Side-chain edits in a minibinder against DNA polymerase III subunits gamma and tau

The target is DNA polymerase III subunits gamma and tau from Roseivivax marinus.

Target sequence: MEFSVKEDVEGTQNEVFDALGDLEAIERAAMRRGVEISRTDPPGGPGEGSTWAVRFRYRGRMRDAEITLTEYAPPQRMACLAHSGGLDVRTVLDVVALSRTRTRIAADTVLMPRTLSARLLVQSLKLARSSITKRMKARSTEFARDLETRIRRAG

Starting binder sequence: MDDEEEIFLLFDVFDEYDEYGKGSKSDKLAFLDRLEKRAEKIGNPKLKKNMKEIIKDFREEVESQ

Predicted complex (target, then binder):
Amino acid sequence: MEFSVKEDVEGTQNEVFDALGDLEAIERAAMRRGVEISRTDPPGGPGEGSTWAVRFRYRGRMRDAEITLTEYAPPQRMACLAHSGGLDVRTVLDVVALSRTRTRIAADTVLMPRTLSARLLVQSLKLARSSITKRMKARSTEFARDLETRIRRAG
Amino acid sequence: MDDEEEIFLLFDVFDEYDEYGKGSKSDKLAFLDRLEKRAEKIGNPKLKKNMKEIIKDFREEVESQ
């Protein structure tokens, strides 16, 4: 099951990629929403191979995820892989210059179930594809506006 | 609530059975029974029918193991 979103933002390709790669800002945003998050970096520092252990509460239960930054190619591309409850989720972010001052963020997400329960979950989600797409677009639009604000404040 | 969003109400049942793939055949069938019971609460008749067909397909798969 696959999803795609695109957002056009004010900013150079480098500004946008650097803002997307501001790992501490992403971690603080998660913590504000009650998510327990910690990062382990490879020997060369933050980048490809960085891994987050994530714990969050969903409907009264604590759930776990592990997220790995599997590709880090500034200023053009990042990819990550998440594991949770028998479900793998891959996201690829492409950062495309439209002009000197406008940039497109394209996010492609693939759900890869590994267990029978995860397969059942994914089949159930297909019944809500348009609702999921609407939710993802609303989230990406909010994220894009916040990212533009962060870029402007840094400039 | 969007008609499709009623599917998200089933996530409570999925939370109860994170180890579904590790259980016995009997455990898997019991999980599918609980999921079907929750699916009966879906108000949208087309969504309910489609969800019940998915559950039926998985039940047949489990029963064939």
């Amino acid at each position: 099951m696959e999803f795609s979103v695109k957002e056009d933002v004010e900013g150079t390709q480098n500004e946008v990629f650097d803002a997307l790669g501001d790992l501490e800002a992403i971690e603080r945003a998660a913590m504000r929403r009650g998510v327990e998050i910690s990062r382990t970096d490879p020997p060369g520092g933050p980048g490809e191979g960085s891994t987050w252990a994530v714990r969050f509460r969903y409907r009264g239960r604590m759930r776990d995820a592990e997220i790995t930054l599997t590709e880090y190619a500034p200023p053009q591309r990042m990819a990550c892989l998440a594991h949770s409850g028998g479900l793998d989720v891959r996201t690829v972010l492409d950062v495309v210059a439209l002009s000197r001052t406008r940039t497109r963020i394209a996010a492609d997400t693939v759900l890869m179930p590994r267990t029978l329960s995860a397969r059942l979950l994914v089949q159930s989600l297909k019944l809500a594809r348009s609702s999921i797409t609407k939710r993802m677009k609303a989230r990406s639009t909010e994220f894009a506006r916040d990212l533009e604000t962060r870029i402007r404040r840094a400039g | 609530m969007d008609d499709e969003e009623e599917i998200f109400l089933l996530f409570d049942v999925f939370d109860e059975y994170d180890e579904y793939g590790k259980g016995s055949k009997s455990d898997k069938l019991a999980f599918l029974d609980r999921l079907e019971k929750r699916a009966e609460k879906i108000g949208n008749p087309k969504l309910k029918k489609n969800m019940k067909e998915i559950i039926k397909d998985f039940r047949e798969e489990v029963e064939s193991q």

All structures and binding effects described here are computed predictions, and however reasonable they seem, none has been measured.

1. The first round makes the binder edits F14Y and F31M, and predicted affinity is much lower than for the starting design, which remains the reference. Originally, F14 in the binder's first helix lies against target L120 and L121, and F31 in its second helix also meets L120. The variant cannot be placed reliably on the target. Both edits alter the cover over one hydrophobic patch, but their effects cannot be separated here.

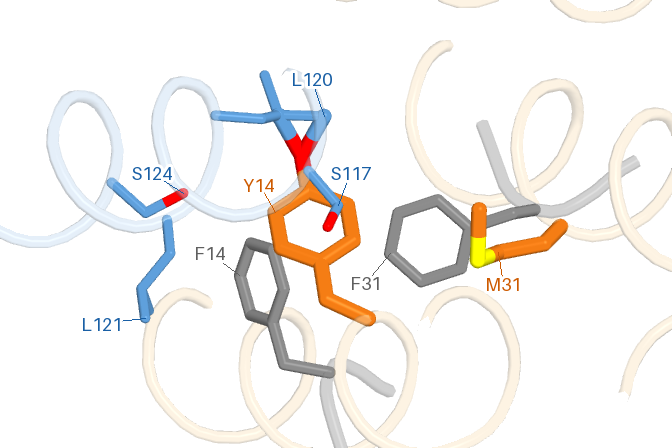
Binder edits F14Y and F31M near target S117, L120, L121 and S124, with old side chains in gray, new ones in orange and target residues in blue. In every panel, a dashed line is a polar contact in that particular model; some don't hold up in repeat predictions, and the text doesn't count them.

2. With D12P and E40N, predicted affinity is higher. Proline gives up the salt bridge from binder D12 to target R59 while still resting against that arginine, and binder I7 gains a contact with target A128. Binder position 40 has no lasting contact before or after. D12P is thus the likelier contributor, though it is not tested alone. Both edits enter the reference.

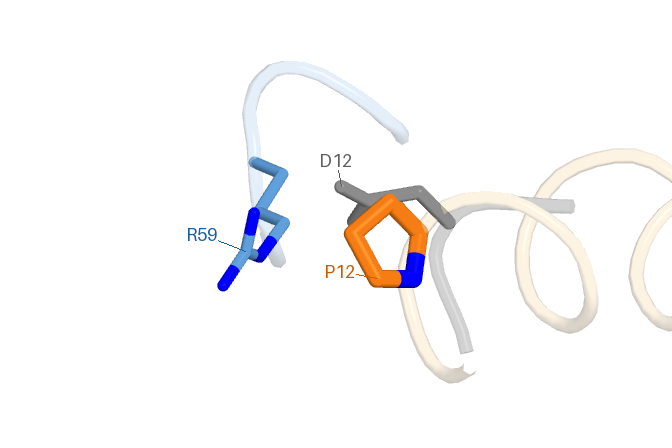
Binder edit D12P beside target R59.

3. F8L and F31I together give much lower predicted affinity. In the reference, binder F8 lies against target I132 and R135, whereas leucine only grazes target Y58. Isoleucine at binder position 31 loses the contact with target L120, and the binder shifts. Both replacements are hydrophobic, which suggests that the size or flat shape of at least one ring matters. Neither edit is kept.

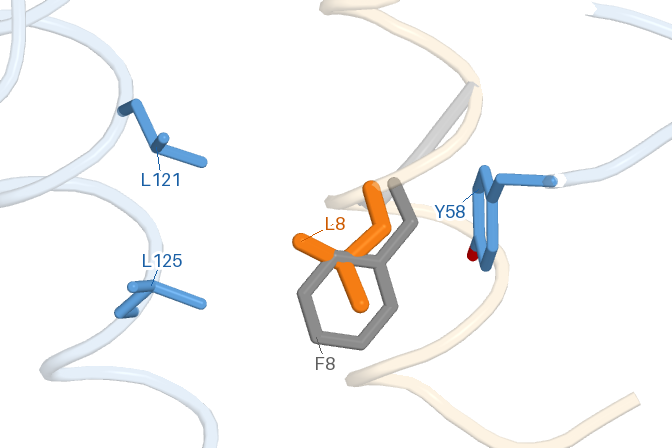
Binder edit F8L with target Y58, L121 and L125, the old binder superimposed on the new pose.

4. The single edit E4Y leaves predicted affinity about the same. Binder E4 touches target A128 and S130 and hydrogen-bonds to the backbone of S130 and S131. Tyrosine instead leans on target I132 and R135, and in the shifted pose binder D2 forms a salt bridge with R135. The gains appear to offset the losses, and the reference is unchanged.

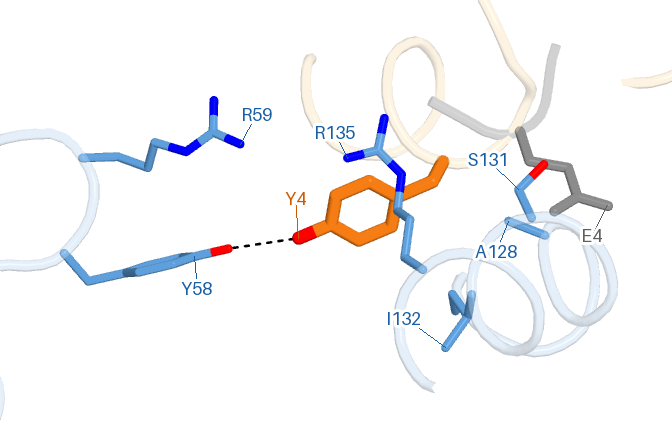
Binder edit E4Y with target A128, S131, I132 and R135, the old binder superimposed on the new pose.

5. Combining F8V with E61Q makes predicted affinity much lower. Valine at binder position 8 loses the ring's contacts with target I132 and R135 and only brushes target Y58 and R59. In the binder's third helix, neutral glutamine cannot maintain the salt bridge from E61 to target R119. Either loss could explain the result, and both edits are dropped.

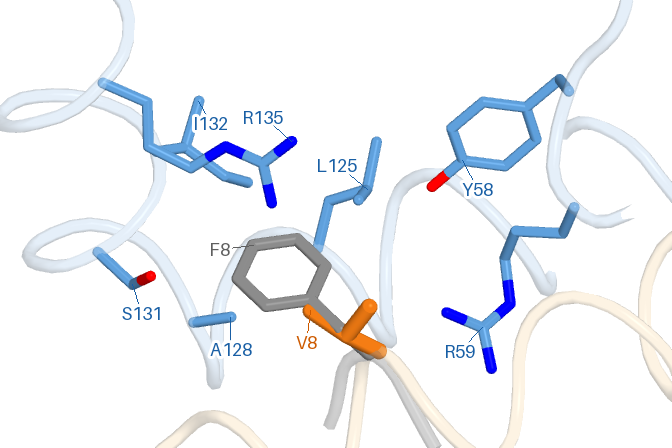
Binder edit F8V among target Y58, R59, I132 and R135.

6. For E16M with E61D, predicted affinity is also much lower. Binder position 16 is marginal to the interface with either side chain. Aspartate at binder position 61 keeps the charge but is one methylene shorter; the salt bridge to target R119 disappears and the pose moves. Together with round 5, this suggests that the position needs both charge and reach, although neither round isolates it. The reference stands.

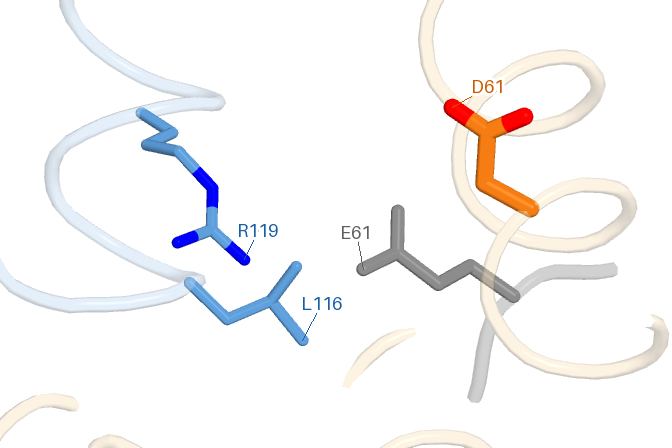
Binder edit E61D near target L116 and R119.

7. F14Y, now made alone, gives higher predicted affinity and is carried forward. The ring stays against target L120 and L121, while the residue gains hydrogen bonds to target S124 and the L120 backbone, plus one from its own backbone to target S117. Binder E4 also moves into a salt bridge with target R135. The hydroxyl probably helps by finding polar partners beside the leucines. In hindsight, the loss in round 1 points to F31M, alone or in combination with the tyrosine.

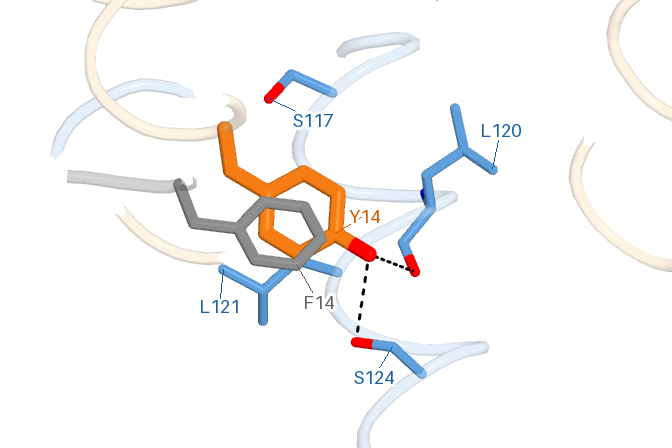
Binder edit F14Y with target S117, L120, L121 and S124.

8. This round pairs F11P with M51N, and predicted affinity is much lower. Binder F11 normally sits among target Y58, L121 and L125, and binder M51 meets target S124 and L127. No dependable pose emerges for the variant, which is discarded. Proline removes a ring and may distort the helix next to binder P12, while asparagine puts a short polar group where methionine covered a leucine.

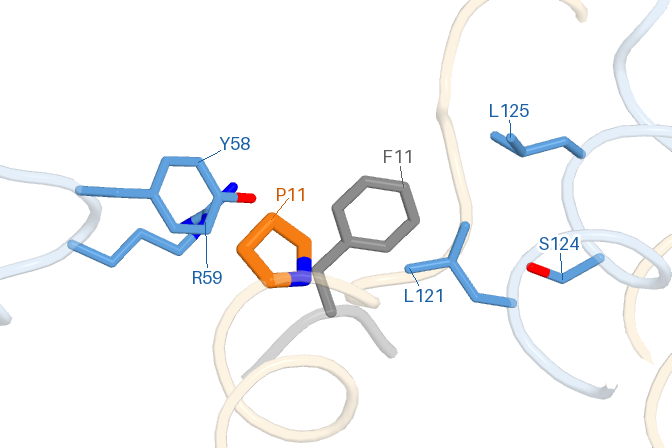
Binder edit F11P with target Y58, L121 and L125, the variant overlaid on the reference pose.

9. F11D and F31L yield much lower predicted affinity and are not retained. Binder D11 forms a salt bridge with target R59 but abandons target Y58, L121 and L125. Binder L31 only skims target S117, where phenylalanine reached L116, S117 and L120. An added charge pair apparently cannot repay so much lost hydrophobic contact.

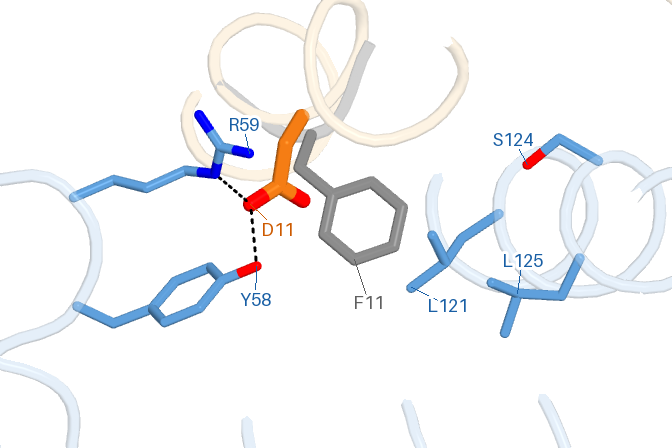
Binder edit F11D among target Y58, R59, L121 and L125.

10. With P12E alone, predicted affinity is much lower, so proline stays. Binder P12 has no persistent target contact in this reference, and glutamate scarcely reaches target R61, so direct contacts explain little. Nearby, however, binder Y14 loses its hydrogen bonds to target S117 and L120, and binder F11 trades target L125 for L120. Proline may act by shaping the first helix, which would also fit its apparent advantage over aspartate in round 2.

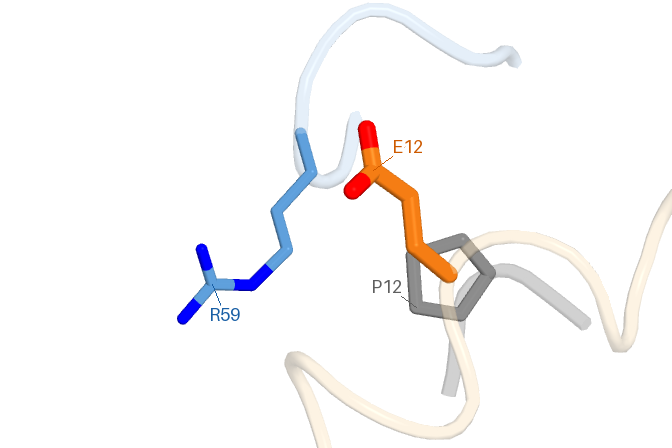
Binder edit P12E beside target R59.

11. The reversion Y14F, joined by L47A, leaves predicted affinity much lower. Phenylalanine still touches target L120, L121 and S124, but the tyrosine's hydrogen bonds are gone. Alanine at binder position 47 no longer reaches target L127, and the binder repositions. Both losses plausibly contribute, and the reference keeps Y14 and L47.

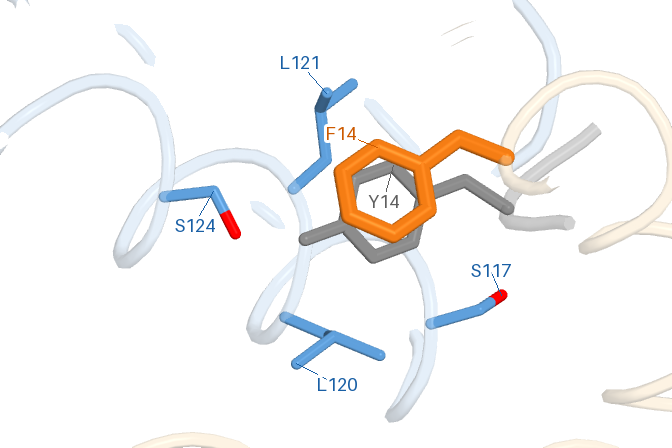
Binder edit Y14F with target S117, L120, L121 and S124.

12. After I54P, predicted affinity is lower. Binder I54 spans target Q123 and L127, whereas proline retains only Q123. The lost leucine contact, perhaps with strain from a proline inside the third helix, is a likely cause. The edit is set aside.

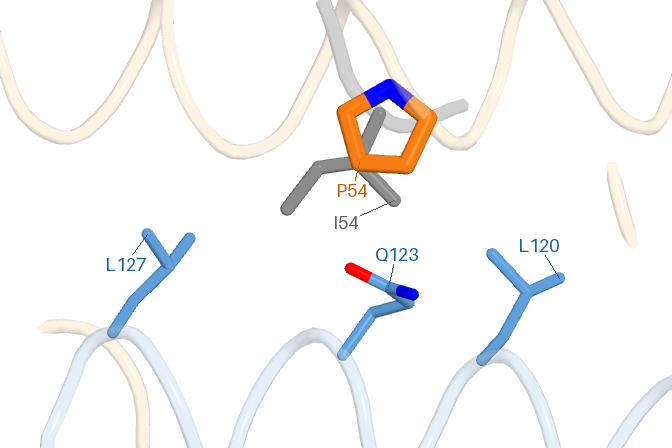
Binder edit I54P near target L120, Q123 and L127.

13. I7V and D18H result in higher predicted affinity, and both join the reference. Valine at binder position 7 keeps the contact with target S124 and exchanges target L127 for L125. At binder position 18, aspartate's hydrogen bonds to target T115 and the G86 backbone give way to a histidine resting on target G85. Binder Y14 also loses its backbone bond to target S117. A better steric fit may outweigh these bonds, but the contacts do not clearly explain the gain or assign it to either edit.

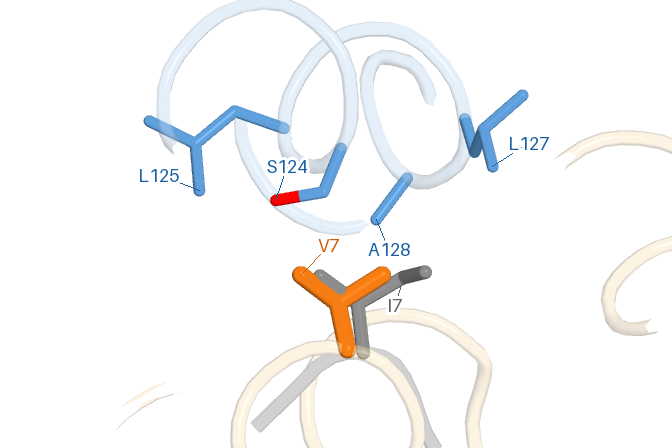
Binder edit I7V among target S124, L125, L127 and A128.

14. When E5T accompanies Y14E, predicted affinity is much lower, and the variant has no trustworthy placement. Binder E5 makes only glancing contact with target R59, whereas binder Y14 covers target L120 and L121 and hydrogen-bonds to S124. Putting a carboxylate against those leucines is therefore the more probable cause. Neither edit is kept.

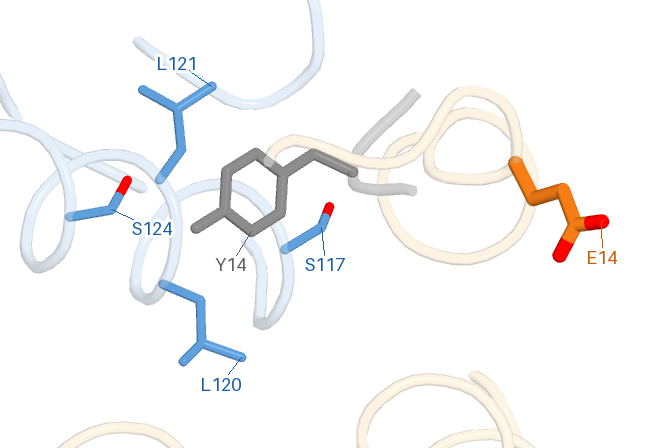
Binder edit Y14E with target L120, L121 and S124, the variant overlaid on the reference pose.

15. N50R with I54F brings much lower predicted affinity, leaving the reference in place. The partners of the edited residues do not change: both touch target L127, and binder position 54 also meets target Q123. Elsewhere, binder P12 loses target R61 and binder L32 gains target L116. These contacts offer no clear explanation, although two larger side chains may crowd the target helix.

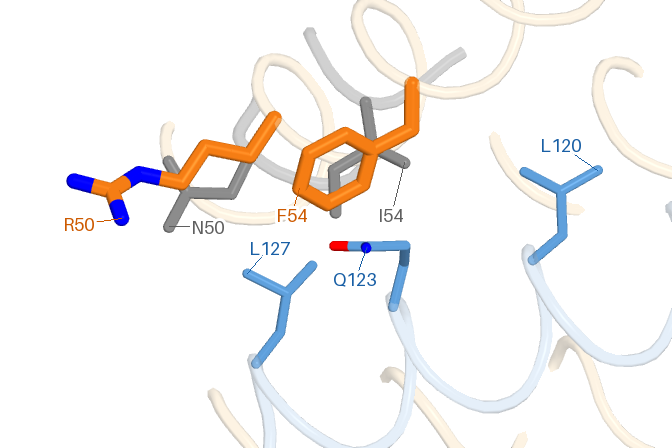
Binder edits I54F and N50R near target L120, Q123 and L127.

16. For D3E and Y14F, predicted affinity is much lower, and both are rejected. Binder position 3 touches target A128 with either acid. Phenylalanine at binder position 14 preserves the leucine contacts but loses the hydrogen bonds to target S124 and the L120 backbone. In agreement with rounds 7 and 11, the missing hydroxyl is the likeliest reason.

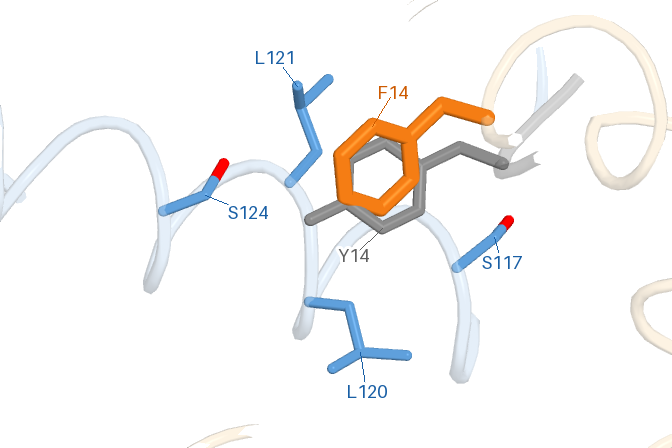
Binder edit Y14F beside target S117, L120, L121 and S124.

17. I54M on its own makes predicted affinity much lower. Methionine keeps target Q123 but leaves L127 for L120 and S124, and binder P12 again loses target R61. Since the proline and phenylalanine variants also fare worse, hydrophobicity seems insufficient at binder position 54. The compact, branched isoleucine probably fits this site best, and it is retained.

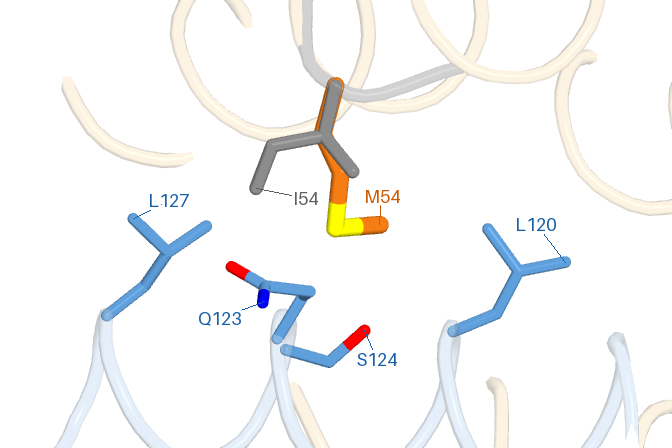
Binder edit I54M among target L120, Q123, S124 and L127.

18. Y14W and F58I give much lower predicted affinity, with no reliable bound arrangement, and are not adopted. Tryptophan is bulkier than binder Y14 and lacks the hydroxyl suited to target S124. Isoleucine replaces binder F58, whose ring spans target L116, R119, L120 and Q123. Crowding at one site, a gap at the other, or both could be responsible.

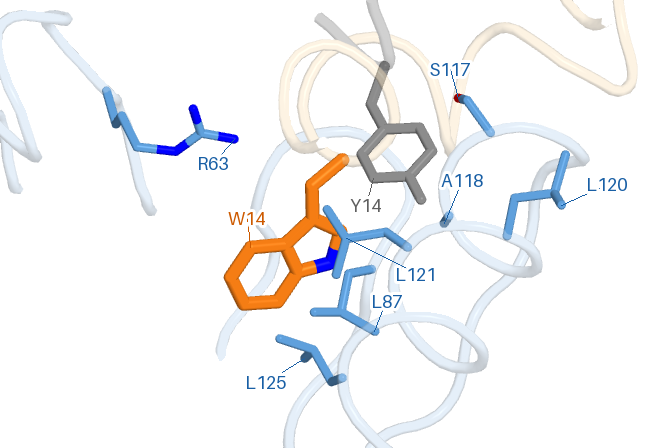
Binder edit Y14W with target R63, S117, L120 and L121, the variant overlaid on the reference pose.

The best design overall is the reference from round 13, carrying I7V, D12P, F14Y, D18H and E40N. Its predicted affinity is much higher than that of the starting design, and its interface is modelled with confidence.

Final binder sequence: MDDEEEVFLLFPVYDEYHEYGKGSKSDKLAFLDRLEKRANKIGNPKLKKNMKEIIKDFREEVESQ

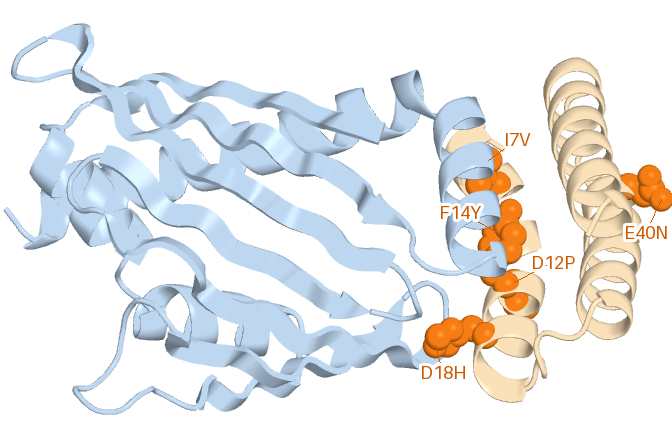
The final complex, with the target in pale blue, the binder in pale orange and the side chains that differ from the start as orange spheres.

The predictions favor a binder that covers the target's helical leucines, L116, L120, L121, L125 and L127, with closely fitted hydrophobic side chains. Single edits give the clearest preferences: tyrosine at binder position 14, combining leucine contact with hydrogen bonds to target S124 and the L120 backbone; isoleucine at 54, against target Q123 and L127; and proline rather than glutamate at 12. Paired edits support, less directly, keeping binder F8, F11, F31 and F58 aromatic, retaining binder L47 and M51 against target L127, and using binder V7 with H18.

Around this core, the modelled interface pairs acids with arginines: binder E61 with target R119, binder D15 with target R61 and R63, and binder E4 with target R135. Position 61 appears to need the full length and charge of glutamate, whereas position 4 tolerates tyrosine. The predictions disfavor replacing the core rings with smaller or charged side chains, removing the hydroxyl of binder Y14, and placing proline at binder position 11 or 54.